# Interface mutations in a minibinder against a bacterial DUF2442 domain-containing protein

Target, a bacterial DUF2442 domain-containing protein: MLLIRSAEPLEDYWVRLTLTDGSTVERNVRDLLQGPVFEPLRADYARFRRLRVRAATLEWPGRVDLDPHVLIWNGPRPRDPEARPADRLELKHPAALAGAR

Starting minibinder, 94 residues: SEILKTPEEIADFILEIEDDLREVSSDMSPENQVKLAKNLGKAFDKVGAPGITKKDLRKLIKKLADFKIKNPGAGVETLTKFMEKLIEDYKKNN

Modelled complex:
Amino acid sequence: MLLIRSAEPLEDYWVRLTLTDGSTVERNVRDLLQGPVFEPLRADYARFRRLRVRAATLEWPGRVDLDPHVLIWNGPRPRDPEARPADRLELKHPAALAGAR
Amino acid sequence: SEILKTPEEIADFILEIEDDLREVSSDMSPENQVKLAKNLGKAFDKVGAPGITKKDLRKLIKKLADFKIKNPGAGVETLTKFMEKLIEDYKKNN
Repeated sequence: MLLIRSAEPLEDYWVRLTLTDGSTVERNVRDLLQGPVFEPLRADYARFRRLRVRAATLEWPGRVDLDPHVLIWNGPRPRDPEARPADRLELKHPAALAGAR
Repeated sequence: SEILKTPEEIADFILEIEDDLREVSSDMSPENQVKLAKNLGKAFDKVGAPGITKKDLRKLIKKLADFKIKNPGAGVETLTKFMEKLIEDYKKNN
């Protein structure tokens, strides 16, 4: 299973993820940081830059994290074992990814 | 209502209530859904709360779902932290 091994904060809420197969992908996570619990990260980029990888996902001080499957796949993990995540992608709010239902 | 007392009983029940859990974790892997349920079960011991009825646990899970709607990127640790606050409030009222 493809997991996040390490991460590097870039500019403008871009993050470079190194995955467990050694590959790298880039994700803009700005739209995932919506809602009151993420407001400190939107308000203070120095706080955003303190991200780290814990439990195979992005976590910030204060026990705030993101969903790792959204980070890698922009949605649920694909069933196809040969599927590859996009190299560079702006991630969408999970409700928008689910569609109208 | 049956009273759930152990982290394992609580986690098992959370996994049984698929409709309520789906709103919280539908975008998560099955592995992370189990991890969330286990974390939520352990949160009762961490807070030092007494057991909880199945009916009251469903109410807390619905509040957790509302939180996830307002904070859609929230991962397992964020949800666990909020649940701990819900359990603290539950403990004060019971």

The site centres on target residues G62 to D67, a strand and its flanking loops that present R63 and the acidic D65 and D67. Nearby are the target's hydrophobic V37 and F38 and its loop residue H93. The starting binder meets this surface mainly with the loop between helices 3 and 4 and the beginning of helix 4. All structures and effects on binding are computational predictions, not measurements. Each mutant is made from, and compared with, the best design so far.

## The end of helix 3 and the following loop

The first mutant changes K to E at position 70, in helix 3, where the lysine only grazes target Q34, G35 and P36. Its predicted binding is stronger than that of the starting design. E70 rests against target P36, so a closer fit may contribute, as may the reversal of charge. The mutation is carried forward.

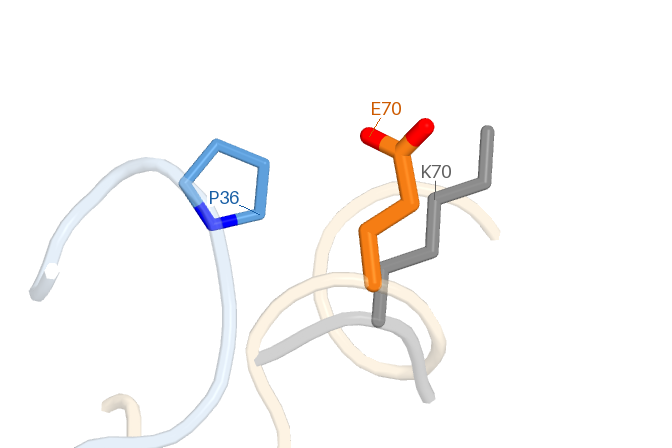
K to E at position 70 beside target P36, with the old side chain in gray, the new one in orange and target residues in blue. In every panel, a dashed line is a polar contact in that particular model; only those that persist from model to model count as bonds in the text.

Next is G to R at position 75, a loop residue whose backbone hydrogen bonds to both the backbone and the side chain of target D65. With this mutation, the modelled association deteriorates sharply, and the mutant is set aside. No reliable binding geometry emerges. Although arginine could complement the target's aspartates, this close backbone approach probably leaves little room for a side chain.

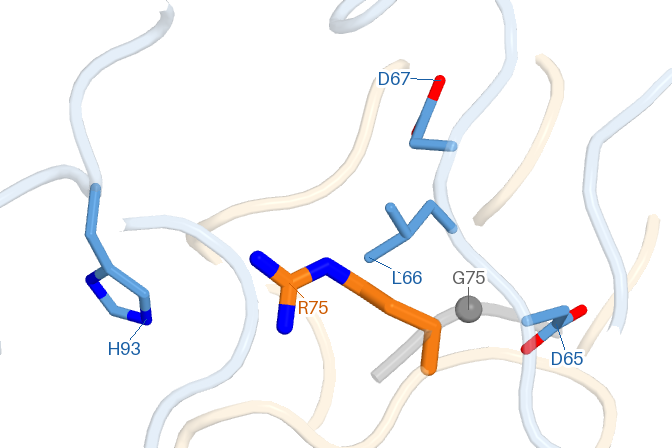
G to R at position 75, with target D65, L66, D67 and H93.

G to K at position 75 replaces the same partner of target D65 with a slimmer positive residue. In short, the prediction is much worse, and glycine stays. The binder again cannot be placed with confidence. The shared result suggests a need for glycine's small size or unusual backbone freedom, which positive charge does not offset.

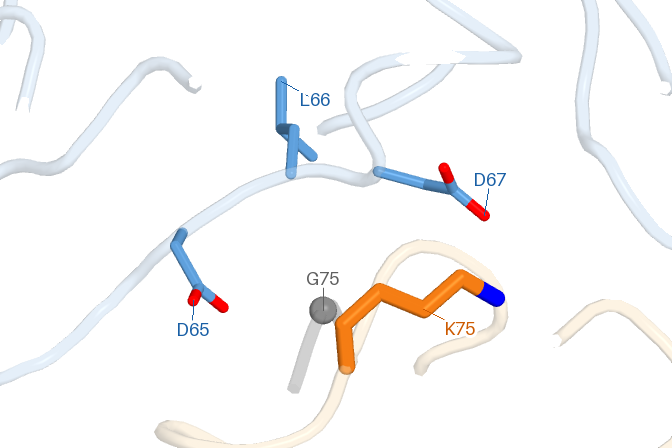
G to K at position 75, with target D65, L66 and D67.

A double mutant combines N to D at position 71 and A to L at position 74. Binder N71 lies against target G35, V37 and F38 and hydrogen bonds to the V37 backbone, while A74 brushes target F38 and D65. The predicted outcome is a large loss of affinity, and neither mutation is kept. The new contacts are uncertain. Aspartate lacks the amide's hydrogen bond donor and leucine may crowd the loop, but their effects cannot be separated.

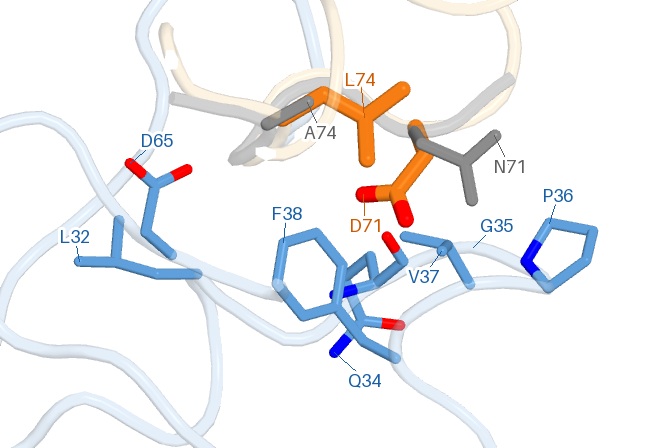
N to D at position 71 and A to L at position 74, overlaid on the earlier pose near target G35, V37, F38 and D65.

## Helix 4 and its neighbouring loop

A triple mutant carries N to I at position 71, G to N at position 75 and E to R at position 77. Binder N71 and G75 hydrogen bond to target V37 and D65, respectively. E77 forms a salt bridge with target R63, touches target D65 and bonds to it through the backbone. All told, this mutant is predicted to bind far more weakly, and it is dropped. It has no dependable pose. Loss of the glycine could suffice, although isoleucine also removes a polar group and R77 may repel target R63.

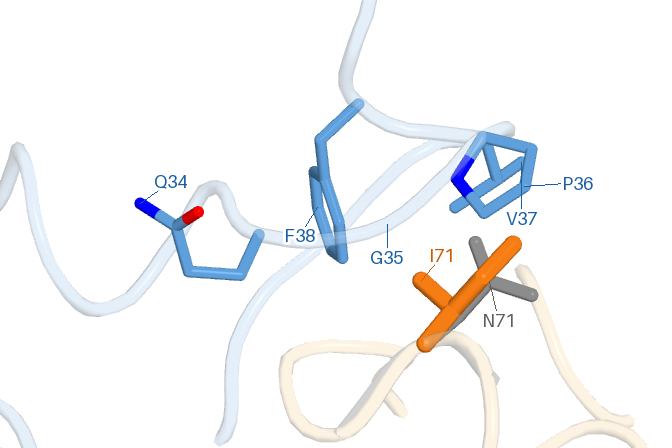
N to I at position 71, overlaid on the earlier pose beside target Q34 to F38.

Another combines K to R at position 46, T to N at position 80 and E to R at position 84. All three original residues lie near target R63: K46 as a like charge, T80 as a glancing contact and E84 as a salt bridge partner. Computed binding is much weaker than that of the best design so far, which stands. The complex is poorly defined. Turning a salt bridge into a meeting of positive charges is a plausible cause, though no mutant isolates it.

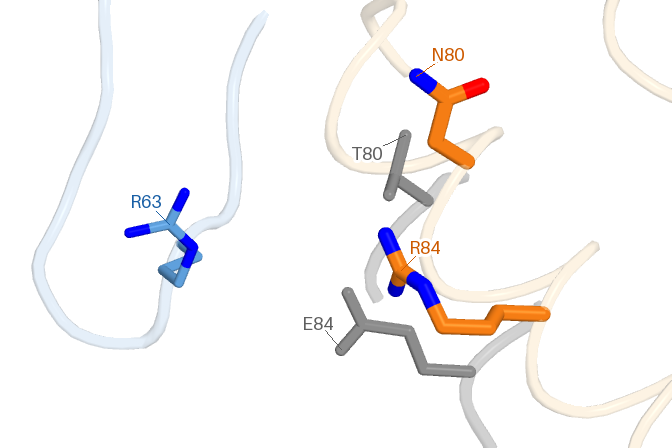
E to R at position 84 and T to N at position 80, with target R63.

In the loop, P to M at position 72 accompanies G to P at position 75. Binder P72 leans on target H93, and G75 pairs with target D65. With these mutations, the predicted association deteriorates greatly, and both are discarded. No trustworthy arrangement is found. Proline at 75 has no backbone NH to donate, and methionine at 72 may loosen the loop.

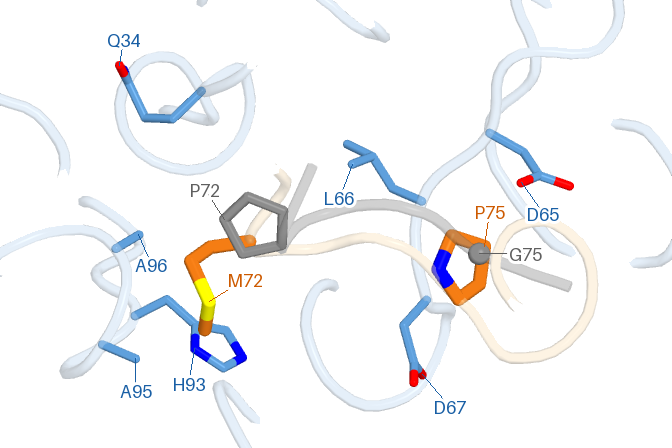
P to M at position 72 and G to P at position 75, with target residues including D65, D67 and H93.

A to E at position 74 alters only the alanine that lightly contacts target F38 and D65. Put briefly, the prediction is far worse, so alanine remains. The binder's placement is unresolved. Glutamate may be too bulky here, or its charge may be poorly tolerated between the target's aromatic ring and aspartate.

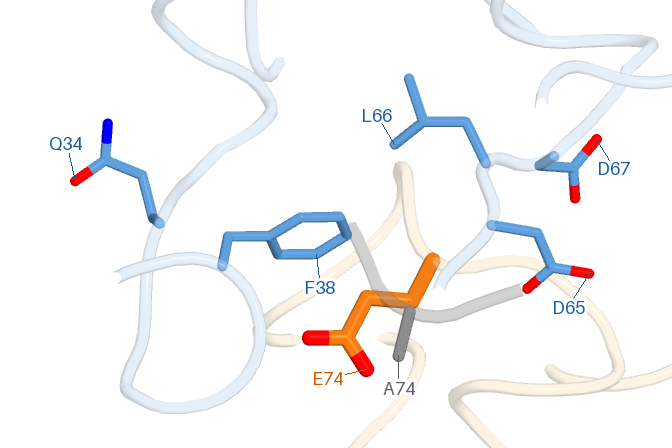
A to E at position 74, with target Q34, F38, D65, L66 and D67.

M to N at position 28 is paired with E to S at position 77. Binder M28, in another loop, skims target D67, while E77 bridges to target R63 and contacts target D65. The predicted outcome is a large gain of affinity, and both mutations are carried forward. N28 has no persistent target contact. S77 gives up the salt bridge but keeps the D65 contacts and adds a side-chain hydrogen bond to that aspartate.

The binder also shifts. Its R22 forms a salt bridge with target D67, and its K46 moves away from target R63. In exchange, binder E18 approaches the like-charged D67, and N71 loses its contact with target G35 and its bond to target V37. A small hydroxyl plausibly suits D65 better than another carboxylate, but neither mutation can be credited alone.

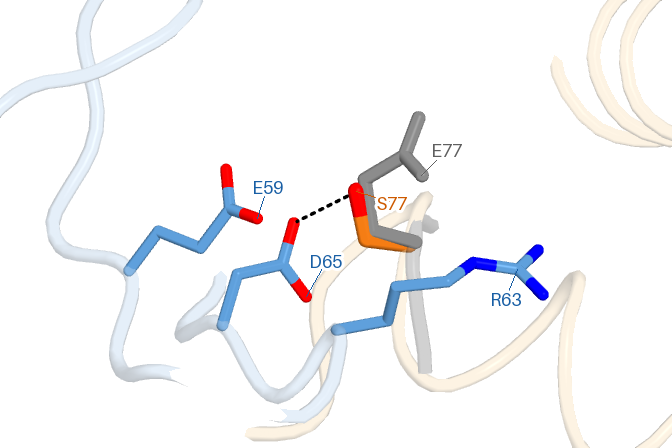
E to S at position 77, with target E59, R63 and D65.

## Helix 1 and the interface periphery

K to E at position 85 reverses a charge in helix 4 that has no lasting contact with the target. Overall, this mutant is expected to bind more weakly, and it is not retained. E85 makes no regular contact either, but the pose shifts and binder E70 loses a backbone hydrogen bond to target H93. The effect appears indirect, and local contacts do not explain it.

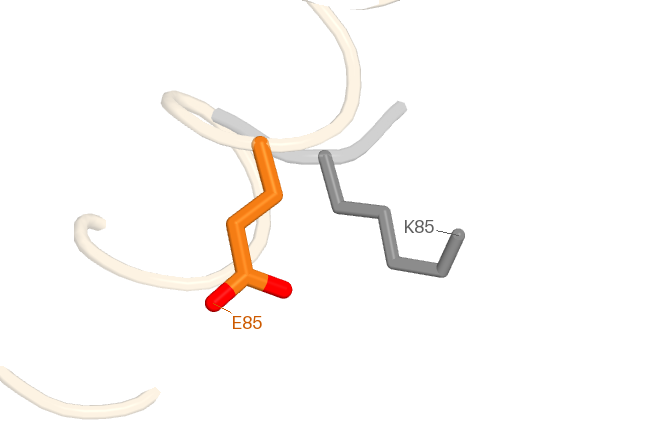
K to E at position 85, with no target residue close enough to draw.

P to A at position 7 changes a helix 1 residue in marginal contact with target R63. Predicted binding is on par with that of the best design so far, which keeps its proline. A7 touches R63 just as lightly, suggesting that this contact contributes little.

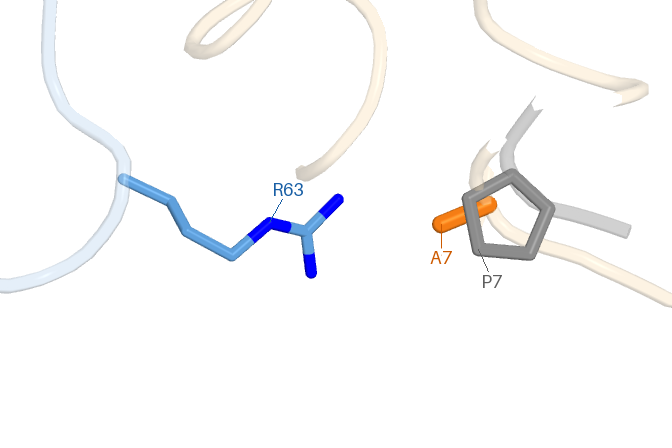
P to A at position 7, with target R63.

The next mutant has S to L at position 25 and N to M at position 28, restoring the original methionine. Binder S25 grazes target P94, and N28 has no stable partner on the target. With this pair, the modelled association deteriorates, so neither is adopted. L25 makes no sustained contact, and M28 again skims target D67. The pose shifts, restoring the earlier contacts of binder N71, returning K46 toward target R63 and breaking the salt bridge from R22 to target D67. Because S77 is still present, this hints that N28 supports the newer pose, although L25 may also be responsible.

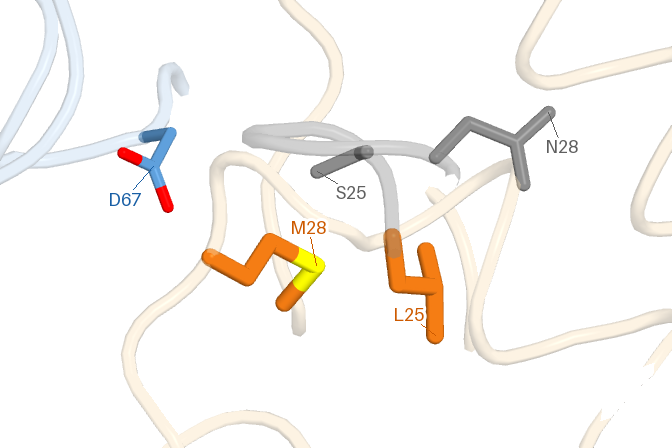
N to M at position 28 and S to L at position 25, with target D67 and the old binder overlaid on the new pose.

D to N at position 19 neutralizes a helix 1 residue without consistent target contact. The prediction, in sum, is much worse, and aspartate is retained. N19 also lacks a target partner, yet the binder moves: R22 loses target D67, S26 hydrogen bonds to it instead, and K46 nears target R63. Binder D19 may help orient R22, one helical turn away.

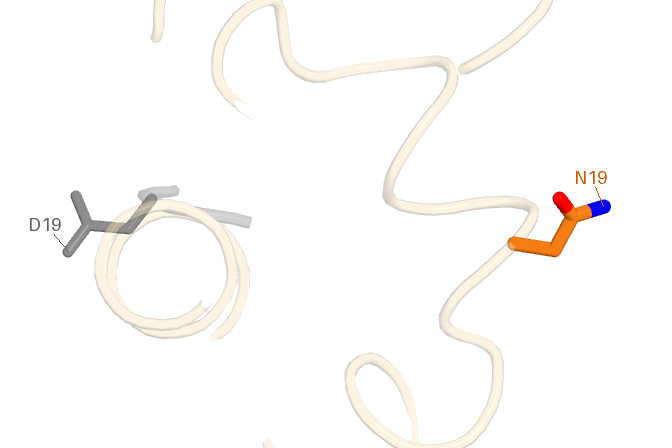
D to N at position 19, with the old binder overlaid on the new pose and no target residue near enough to draw.

## The central loop and its supporting helices

G to N at position 73 and G to D at position 75 replace the glycines that pair, backbone to backbone, with target D67 and D65. A large loss of affinity is predicted, and both glycines stay. No pose can be assigned reliably. Added side chains probably disrupt the pairing, consistent with the other position 75 mutants, but the role of position 73 is not isolated.

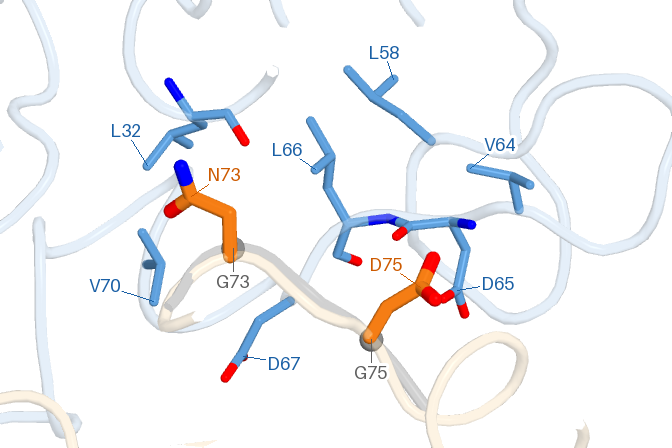
G to N at position 73 and G to D at position 75, overlaid on the earlier pose near target V64, D65, L66 and D67.

E to I at position 18 comes with A to R at position 74. Binder E18 sits near the like-charged target D67, and A74 lightly touches target F38, D65, L66 and D67. Taken together, the mutations are predicted to weaken binding greatly, and they are dropped. The bound geometry is uncertain. Any relief of repulsion at 18 may be outweighed by crowding at 74, where leucine, glutamate and arginine all accompany large losses.

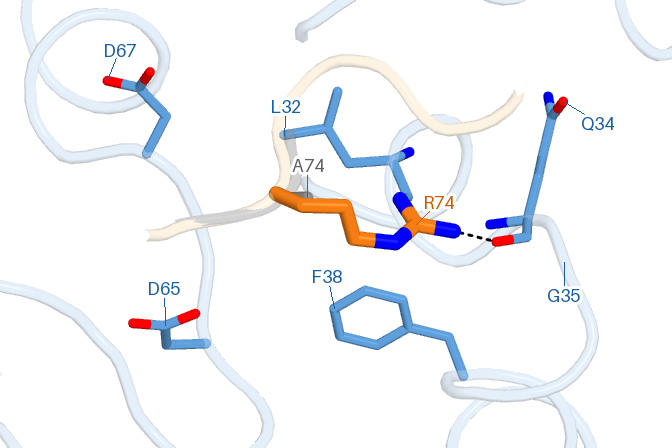
A to R at position 74, with target residues including F38, D65 and D67.

F to L at position 44, A to V at position 65 and M to F at position 83 alter binder helices 2, 3 and 4 at sites with no regular target contact. Computed binding is stronger than that of the best design so far, and all three are carried forward. The new residues likewise lack target partners, but binder R22 gains contact with target G75. Hydrophobic repacking may adjust how the helices are presented, though individual contributions are unknown.

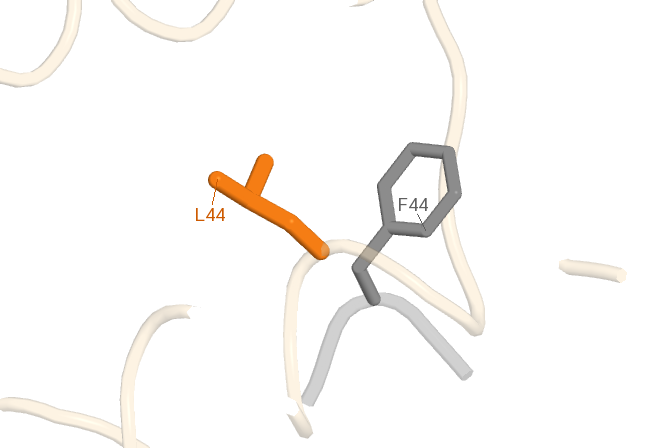
F to L at position 44, with no target residue within drawing range.

V to I at position 76 enlarges a helix 4 residue whose backbone hydrogen bonds to target D65. With this mutation, the predicted association seems to hold, and valine is left in place. I76 only brushes D65. The similarity of these branched side chains may explain the tolerance, despite the loss of that bond.

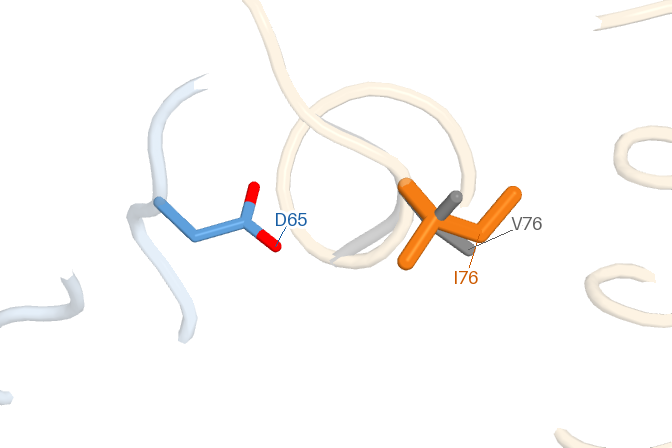
V to I at position 76, with target D65.

## The interface as a whole

The best design overall carries M to N at position 28, F to L at 44, A to V at 65, K to E at 70, E to S at 77 and M to F at 83. It is predicted to bind far better than the starting design, with a confidently modelled interface.

Its sequence is: SEILKTPEEIADFILEIEDDLREVSSDNSPENQVKLAKNLGKALDKVGAPGITKKDLRKLIKKLVDFKIENPGAGVSTLTKFFEKLIEDYKKNN

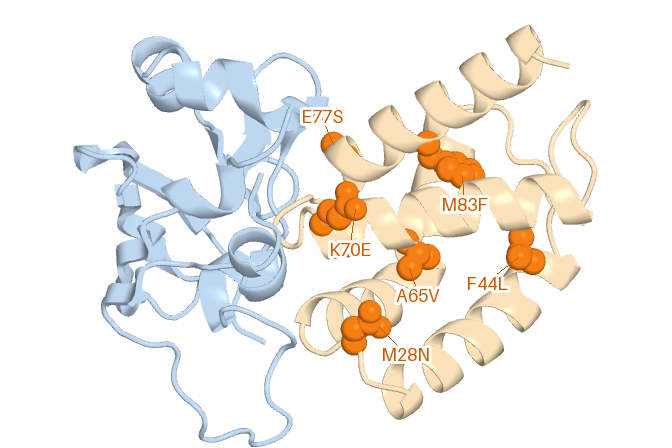
The final complex, with the target in pale blue, the binder in pale orange and side chains that differ from the start as orange spheres.

The predictions favor a binder that lays its backbone against target D65 and D67. Binder G73 and G75 make this pairing, and V76, S77 and T78 add hydrogen bonds to D65, with small hydroxyl side chains at 77 and 78. Around this centre, binder F67 and T78 cover target V37, P72 meets target H93, and K81 bonds to the backbone of target G62. Complementary charges complete the site, with binder R22 and K68 facing target D67 and binder E84 facing target R63. Glutamate is favored over lysine at binder position 70.

The predictions argue most clearly against replacing binder G75 or enlarging A74, and more tentatively against adding positive charge near target R63. They also favor keeping binder D19 and K85, whose replacement shifts the pose and weakens computed binding even though neither holds the target directly.